Q: Which surface of kistomin, a snake venom metalloproteinase, does this nanobody cover?

Target: QQQESPQAKVYLVIVADKSMVDKHNGNIKKIEEQGHQMVNTMNECYRPMGIIIIMAGIECWTTNDFFEVKSSAKETLYSFAKWRVEDLSKRKPHNDAQFLTNKDFDGNTVGLAFVGGICNEKYCAGVVQDHTKVPLLMAITMGHEIGHNLGMEHDEANCKCKACVMAPEVNNNPTKKFSDCSRNYYQKFLKDRKPECLFKKP

Starting nanobody: QLQLVESGGGLVQAGGSMRLSCAASGTIFFYEMGWHRQAPGKQRELVAKIFDTGTDYDDSVKGRFTISRDNTKNTVYLQMNSLKVEDTAVYYCAAKSLIPGGERYWGQGTQVTVSS

The predicted pose of the binder on its target:
């Protein structure tokens, strides 16, 4: 009875490419530790939204990338989304996948994701550059891309949150919460797309 | 910059059918595609939209209009059946980016006139 509104669950797989493995000199345990810490921190942001991120897996590409990782975030997102459909989706249950790379994306871009893509076979994906050594900022960056997958657009000036998760620019002093705008985007997404996979096991 | 070009509009008798096409200048993979219309003196309104294979329709056209897309041809279609005089409008193809911060793109519009 206390669960009148079912909690939405994001079953996340993080895929770290060869550049991440090389950054850690082959020590994939450090990447796994980073992934778990990011999920814990993201859940501090997501829990008040009625959403929980569940780590469904971490895959590290220790020998070769499965596609060419390009400095264009858009091209890399396309390649990752395609690979996910052709490979990962057939062997690991999940409803969202996030690509973590040490590649420096063009311009000031540190991540990119399909807006409203969660629960869609082709679009439940994002890409994230490991752009900072600050663990909180990395968690906010990945949480931001998952927020896009959940239908959230960027915060606008009237959103009454200076540095919430969906802020359009990276903020060195982020707030670990979503704005009212984000909440409204998410509620509209739930109504419009009826993403049932959030309420079922993948 | 995605460019959209509509075709297939014209004059049709009430009860008739018409198919509109919207050709895109590049891949439509990154977009939710849609058709909007604007009748004289009215605001532009959504008619139909398609995200991957999922479709959504305005109640006034449900059961009569069908939106579809062909990603290999980067083309979106609107099949309009059982046309009514009140369907008379300029019909616009729209692309809404699935990439954050992306703009919505519009075609030039094509006139559909339904005569009694």
């Amino acid at each position: 009875q206390q669960q009148e509104s079912p909690q939405a669950k994001v079953y996340l797989v993080i895929v770290a490419d060869k550049s991440m493995v090389d950054k850690h000199n082959g020590n994939i345990k450090k990447i796994e530790e980073q992934g778990h810490q990011m999920v814990n921190t993201m859940n501090e942001c997501y829990r008040p939204m009625g959403i929980i991120i569940i780590m469904a897996g971490i895959e590290c590409w220790t020998t070769n990338d499965f596609f060419e990782v390009k400095s264009s975030a858009k091209e890399t997102l396309y390649s990752f989304a395609k690979w996910r459909v052709e490979d990962l989706s057939k062997r690991k249950p999940h409803n969202d996948a996030q690509f973590l790379t040490n590649k420096d994306f063009d311009g000031n871009t540190v991540g990119l994701a399909f807006v409203g893509g969660i629960c869609n076979e082709k679009y439940c994906a994002g890409v994230v550059q490991d752009h900072t050594k600050v663990p909180l900022l990395m968690a906010i960056t990945m949480g931001h891309e998952i927020g896009h997958n959940l239908g959230m657009e960027h915060d606008e000036a009237n959103c009454k949150c200076k540095a919430c998760v969906m802020a359009p620019e990276v903020n060195n002093n982020p707030t670990k919460k979503f704005s009212d705008c984000s909440r409204n985007y998410y509620q509209k997404f739930l109504k419009d797309r009826k993403p049932e996979c959030l309420f079922k096991k993948p | 910059q995605l460019q959209l070009v509509e075709s297939g509009g014209g004059l049709v008798q009430a009860g008739g059918s018409m198919r509109l096409s919207c050709a895109a200048s590049g891949t439509i993979f990154f977009y939710e595609m849609g058709w909007h219309r604007q009748a004289p003196g009215k605001q532009r309104e959504l008619v139909a939209k398609i995200f991957d294979t999922g479709t959504d329709y305005d109640d006034s056209v449900k059961g009569r209009f069908t939106i579809s897309r062909d990603n290999t041809k980067n083309t979106v279609y609107l099949q309009m059946n059982s046309l009514k005089v009140e369907d008379t409008a300029v019909y616009y193809c729209a692309a809404k980016s699935l990439i954050p911060g992306g703009e919505r793109y519009w075609g030039q519009g094509t006139q559909v006139t339904v005569s009694s």

A: It covers a target patch where helical Tyr78 meets loop residues Phe114 and Tyr123, with Lys122 and Arg193 nearby. All structures and outcomes here are computed predictions, not measurements. Numbering is sequential along each chain, not by an antibody scheme. Replacements are in the binder, and their contact partners belong to the target.

Q: The first step is Phe30Trp, in CDR1. Phe30 rests against Lys74, Tyr78 and Phe114. What happens?

A: It is slightly superior by the score and becomes the reference, the design that later steps build on and are compared with. Trp30 trades Lys74 for Lys82 and Tyr123, its larger ring probably spanning more of the patch.

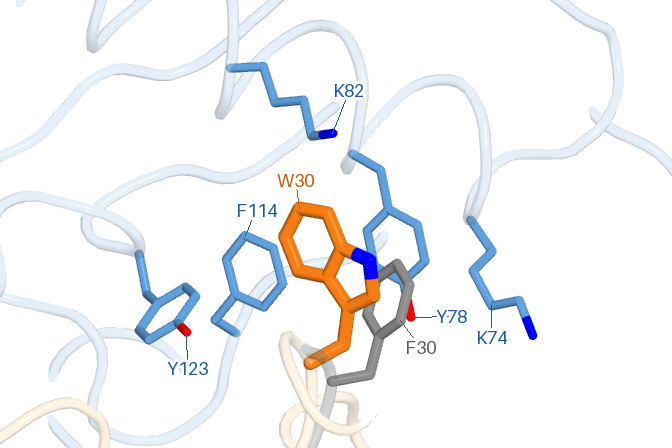
Phe30Trp near target Tyr78, Phe114 and Tyr123, with the old side chain gray, the new orange and target residues blue. Throughout, dashed lines are the polar contacts of just the one model drawn; some don't hold up in repeat predictions, and the text doesn't count them.

Q: What about Ser97Glu/Leu98Val/Pro100Ala in CDR3? Ser97 has no steady partner, Leu98 touches Phe114 and Tyr123, and Pro100 touches Val115 and His148.

A: This is predicted to weaken binding and is dropped. Glu97 gains a salt bridge to Lys74 and a hydrogen bond to Tyr78, and Ala100 a backbone bond to Ala113. However, Val98 loses Tyr123 and Ala100 loses Val115, so lost packing may outweigh the polar gains.

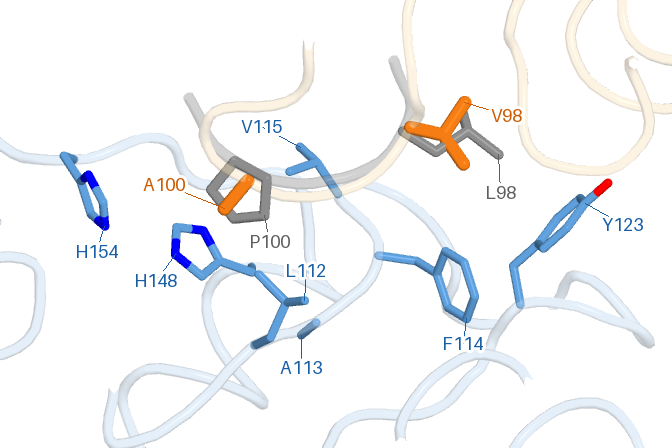
Leu98Val and Pro100Ala near target Phe114, Val115 and His148.

Q: And Gly54His/Leu98Val/Pro100Ala, where CDR2's Gly54 has no steady contact?

A: The score is essentially unchanged, so the reference stays. His54 leans on Arg193, perhaps offsetting the packing that Val98 and Ala100 again give up.

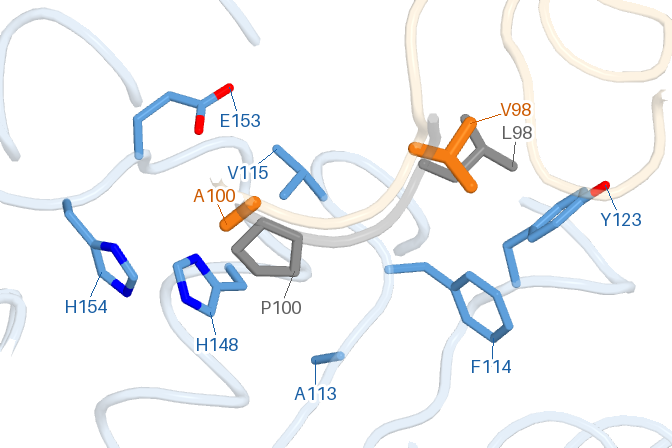
Leu98Val and Pro100Ala beside target Val115, Tyr123 and His148.

Q: Phe51, in CDR2, lies against Asn120, Tyr123 and Arg193. How does Phe51Asp fare?

A: It is strongly disfavored by the calculation. Asp51 only grazes Arg193, and the binder's Asp52 loses Asn120. A small carboxylate apparently cannot replace the ring's broad surface, even near a positive charge.

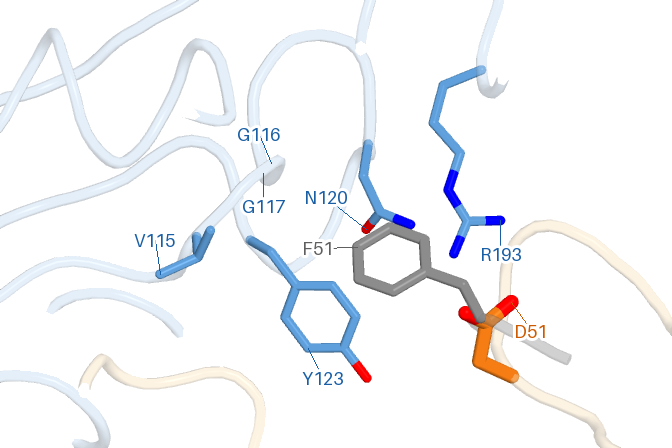
Phe51Asp with target Asn120, Tyr123 and Arg193.

Q: Phe29, in CDR1, touches Lys122 and Tyr123. What does Phe29Leu/Trp30Tyr/Leu98Val do?

A: It is far inferior by the score, and the binder cannot be placed reliably. All three side chains around target Tyr123 shrink, but no contacts are available to explain the result.

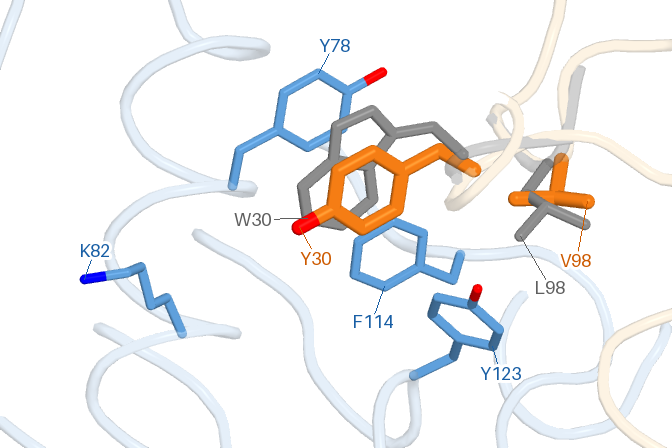
Trp30Tyr and Leu98Val with target Tyr78, Phe114 and Tyr123.

Q: Trp30Tyr/Glu32Tyr/Phe51Tyr alters two rings touching Tyr123, plus CDR1's Glu32, which forms a salt bridge with Arg193. The result?

A: It is predicted to weaken binding greatly. No trustworthy arrangement emerges, and no single replacement can be blamed.

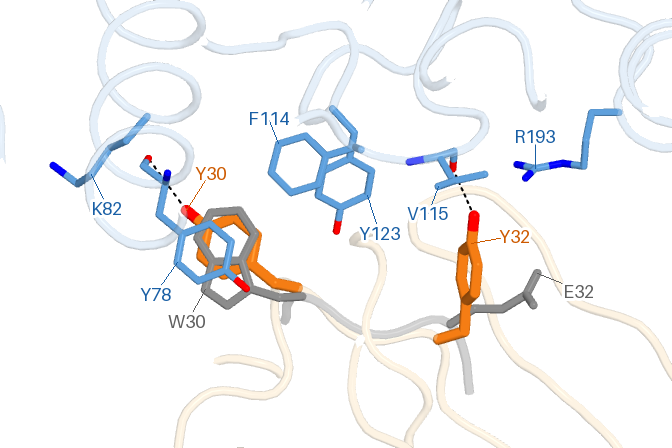
Trp30Tyr and Glu32Tyr with target Tyr78, Tyr123 and Arg193.

Q: Asp52, in CDR2, hydrogen-bonds to Asn120, pairs with Lys122's charge and touches Tyr123. What of Asp52Val?

A: The calculation disfavors it. Val52 keeps only Tyr123, suggesting that this polar loop rewards the carboxylate's charge and hydrogen bonding.

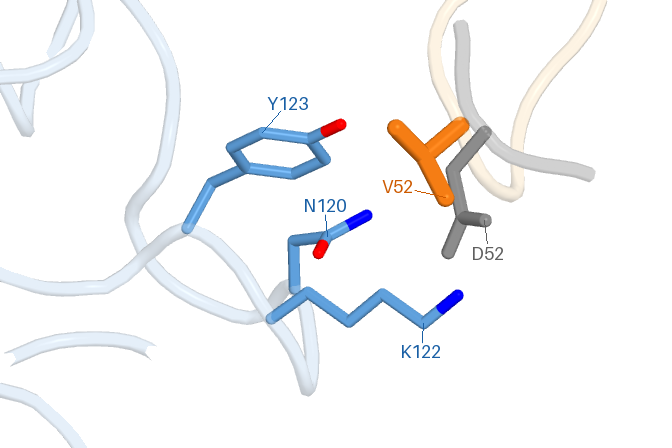
Asp52Val with target Asn120, Lys122 and Tyr123.

Q: And Leu98Lys? Besides touching Phe114 and Tyr123, Leu98 bonds backbone to backbone with Val115.

A: It is inferior by the score. Lys98 retains that bond and Tyr123 but loses Phe114. A charged tip probably suits these rings less than leucine's branched hydrocarbon does.

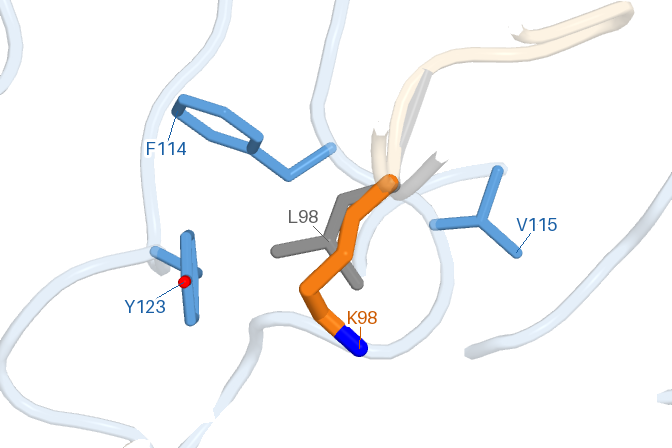
Leu98Lys with target Phe114, Val115 and Tyr123.

Q: Phe29Ile/Gly54His/Pro100Ala changes the ring on Lys122 and Tyr123, the unpartnered glycine, and the proline on Val115 and His148. How does it compare?

A: It is predicted to strengthen binding, and all three replacements join Trp30 in the reference. Ile29 keeps only a backbone hydrogen bond to Tyr123, and Ala100 only His148. His54 rests on Arg193 and hydrogen-bonds to Asp192's backbone. Elsewhere, binder Phe51 gains Gly116, and binder Ile99 gains Leu77 and Tyr78. These additions may explain the gain, though no replacement earns sole credit.

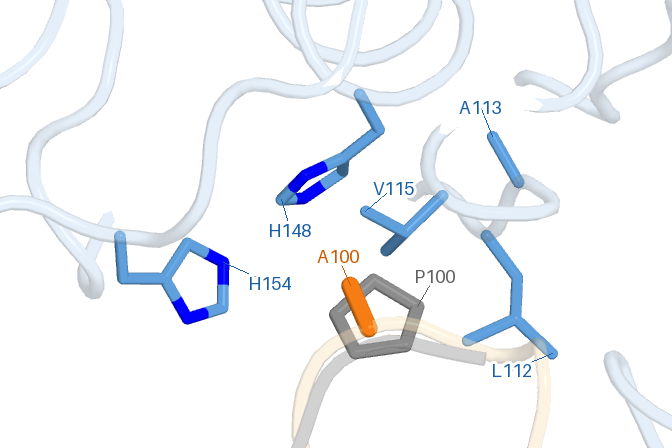
Pro100Ala with target Val115 and His148.

Q: Trp30 now also touches Ala81, Asp52 still holds Asn120 and Lys122, and Ala100 meets His148. What about Trp30Phe/Asp52Trp/Ala100Trp?

A: It is heavily disfavored by the calculation, with no dependable binding geometry. Losing the carboxylate while adding two bulky rings could be responsible, but that is conjecture.

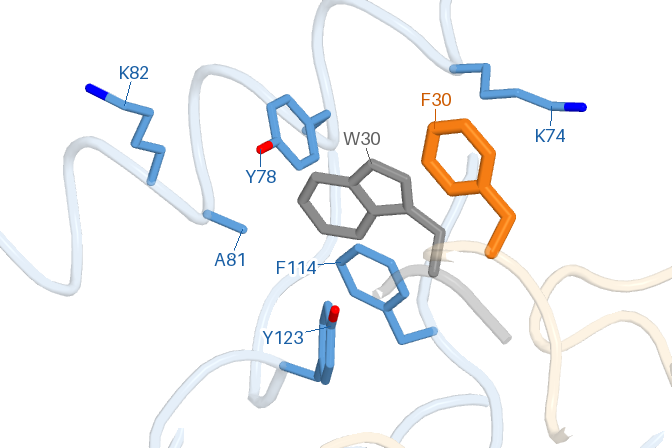
Trp30Phe with target Tyr78, Ala81 and Lys82.

Q: What does Leu98Val do alone, at the contact with Phe114 and Tyr123?

A: It is predicted to weaken binding. Val98 keeps the same partners, so its own contacts do not explain this. Binder residues Trp30, Phe51 and Asp52 lose Lys82, Gly116 and Tyr123 respectively, hinting that the shorter side chain shifts the fit.

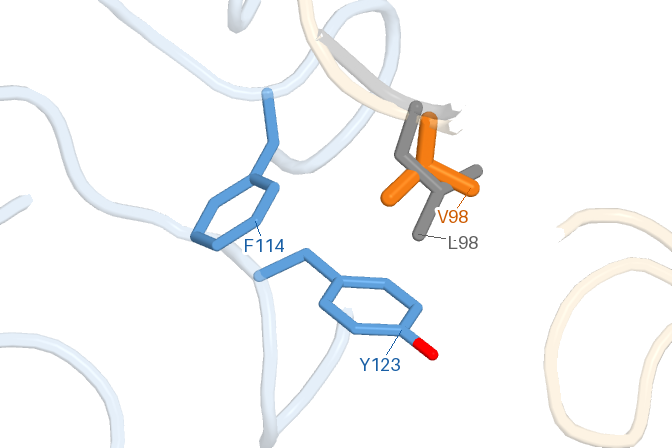
Leu98Val with target Phe114 and Tyr123.

Q: And Trp30Tyr/Phe51Tyr/Leu98Val, whose old residues all touch Tyr123?

A: It is inferior by the score. Tyr51 hydrogen-bonds to Val115's backbone but loses Gly116 and Asn120, Tyr30 loses Ala81 and Lys82, and Val98 loses Tyr123. The new bond seemingly cannot repay the lost packing.

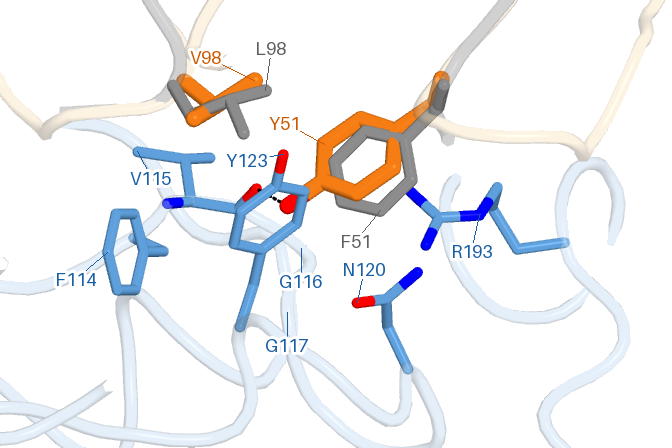
Phe51Tyr and Leu98Val with target Val115, Asn120 and Tyr123.

Q: His54 engages Asp192 and Arg193, CDR3's Lys96 just brushes Glu153, and Ala100 meets His148. How does His54Gln/Lys96His/Ala100Ile fare?

A: The calculation disfavors it. Gln54 keeps both partners, His96 has no steady one, and Ile100 adds Val115, Glu153 and His154. Packing lost at binder Trp30, Phe51 and Asp52 may matter more.

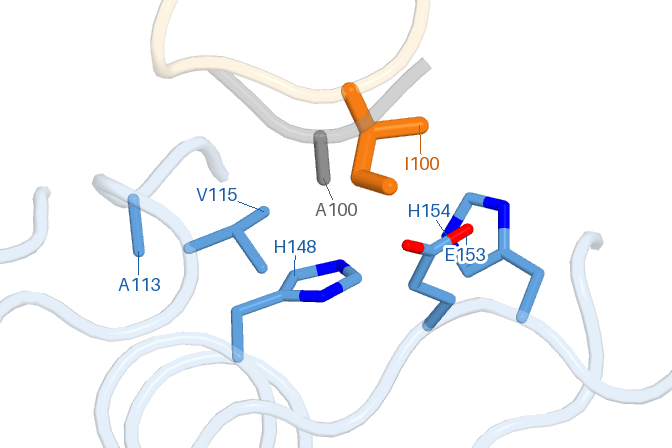
Ala100Ile with target Val115, His148, Glu153 and His154.

Q: Ile29 offers only its backbone bond to Tyr123. What about Ile29Tyr?

A: It is favored by the calculation and becomes the reference. Tyr29 preserves that bond and settles against Lys82, Lys122 and Tyr123. Its ring plausibly suits both the lysines' hydrocarbon stems and the neighboring aromatic ring.

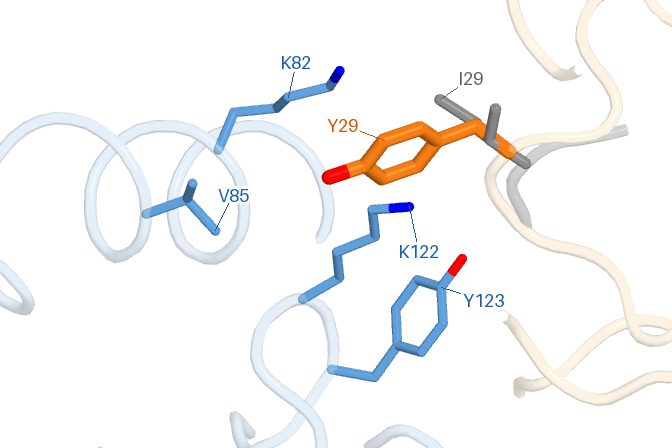
Ile29Tyr with target Lys82, Lys122 and Tyr123.

Q: Which design ranks highest overall?

A: The one carrying Phe29Tyr/Phe30Trp/Gly54His/Pro100Ala, which is far superior to the start by the score and has a confidently predicted interface.

Its sequence: QLQLVESGGGLVQAGGSMRLSCAASGTIYWYEMGWHRQAPGKQRELVAKIFDTHTDYDDSVKGRFTISRDNTKNTVYLQMNSLKVEDTAVYYCAAKSLIAGGERYWGQGTQVTVSS

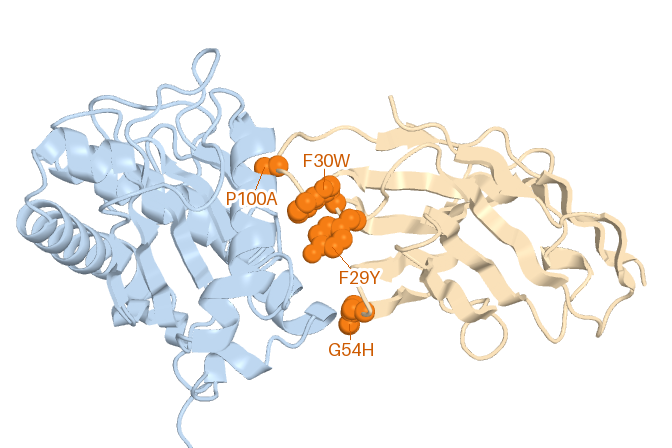
The final complex, with the target pale blue, the binder pale orange and side chains differing from the start as orange spheres.

Q: What does this target want from a binder?

A: The predictions favor surrounding target Tyr123 with aromatic rings from binder Tyr29, Trp30 and Phe51. They favor hydrophobic Leu98 and Ile99 against target Phe114, with position 98's backbone bonded to Val115. At the polar edge, they favor binder Asp52 facing Asn120 and Lys122. Binder His54, facing Asp192 and Arg193, and a small Ala100 are supported only in combination.

They disfavor aspartate at 51, valine at 52, and valine or lysine at 98. Tyrosine at 30 or 51 and bulky residues at 100 also merit caution, though that evidence comes only from grouped replacements.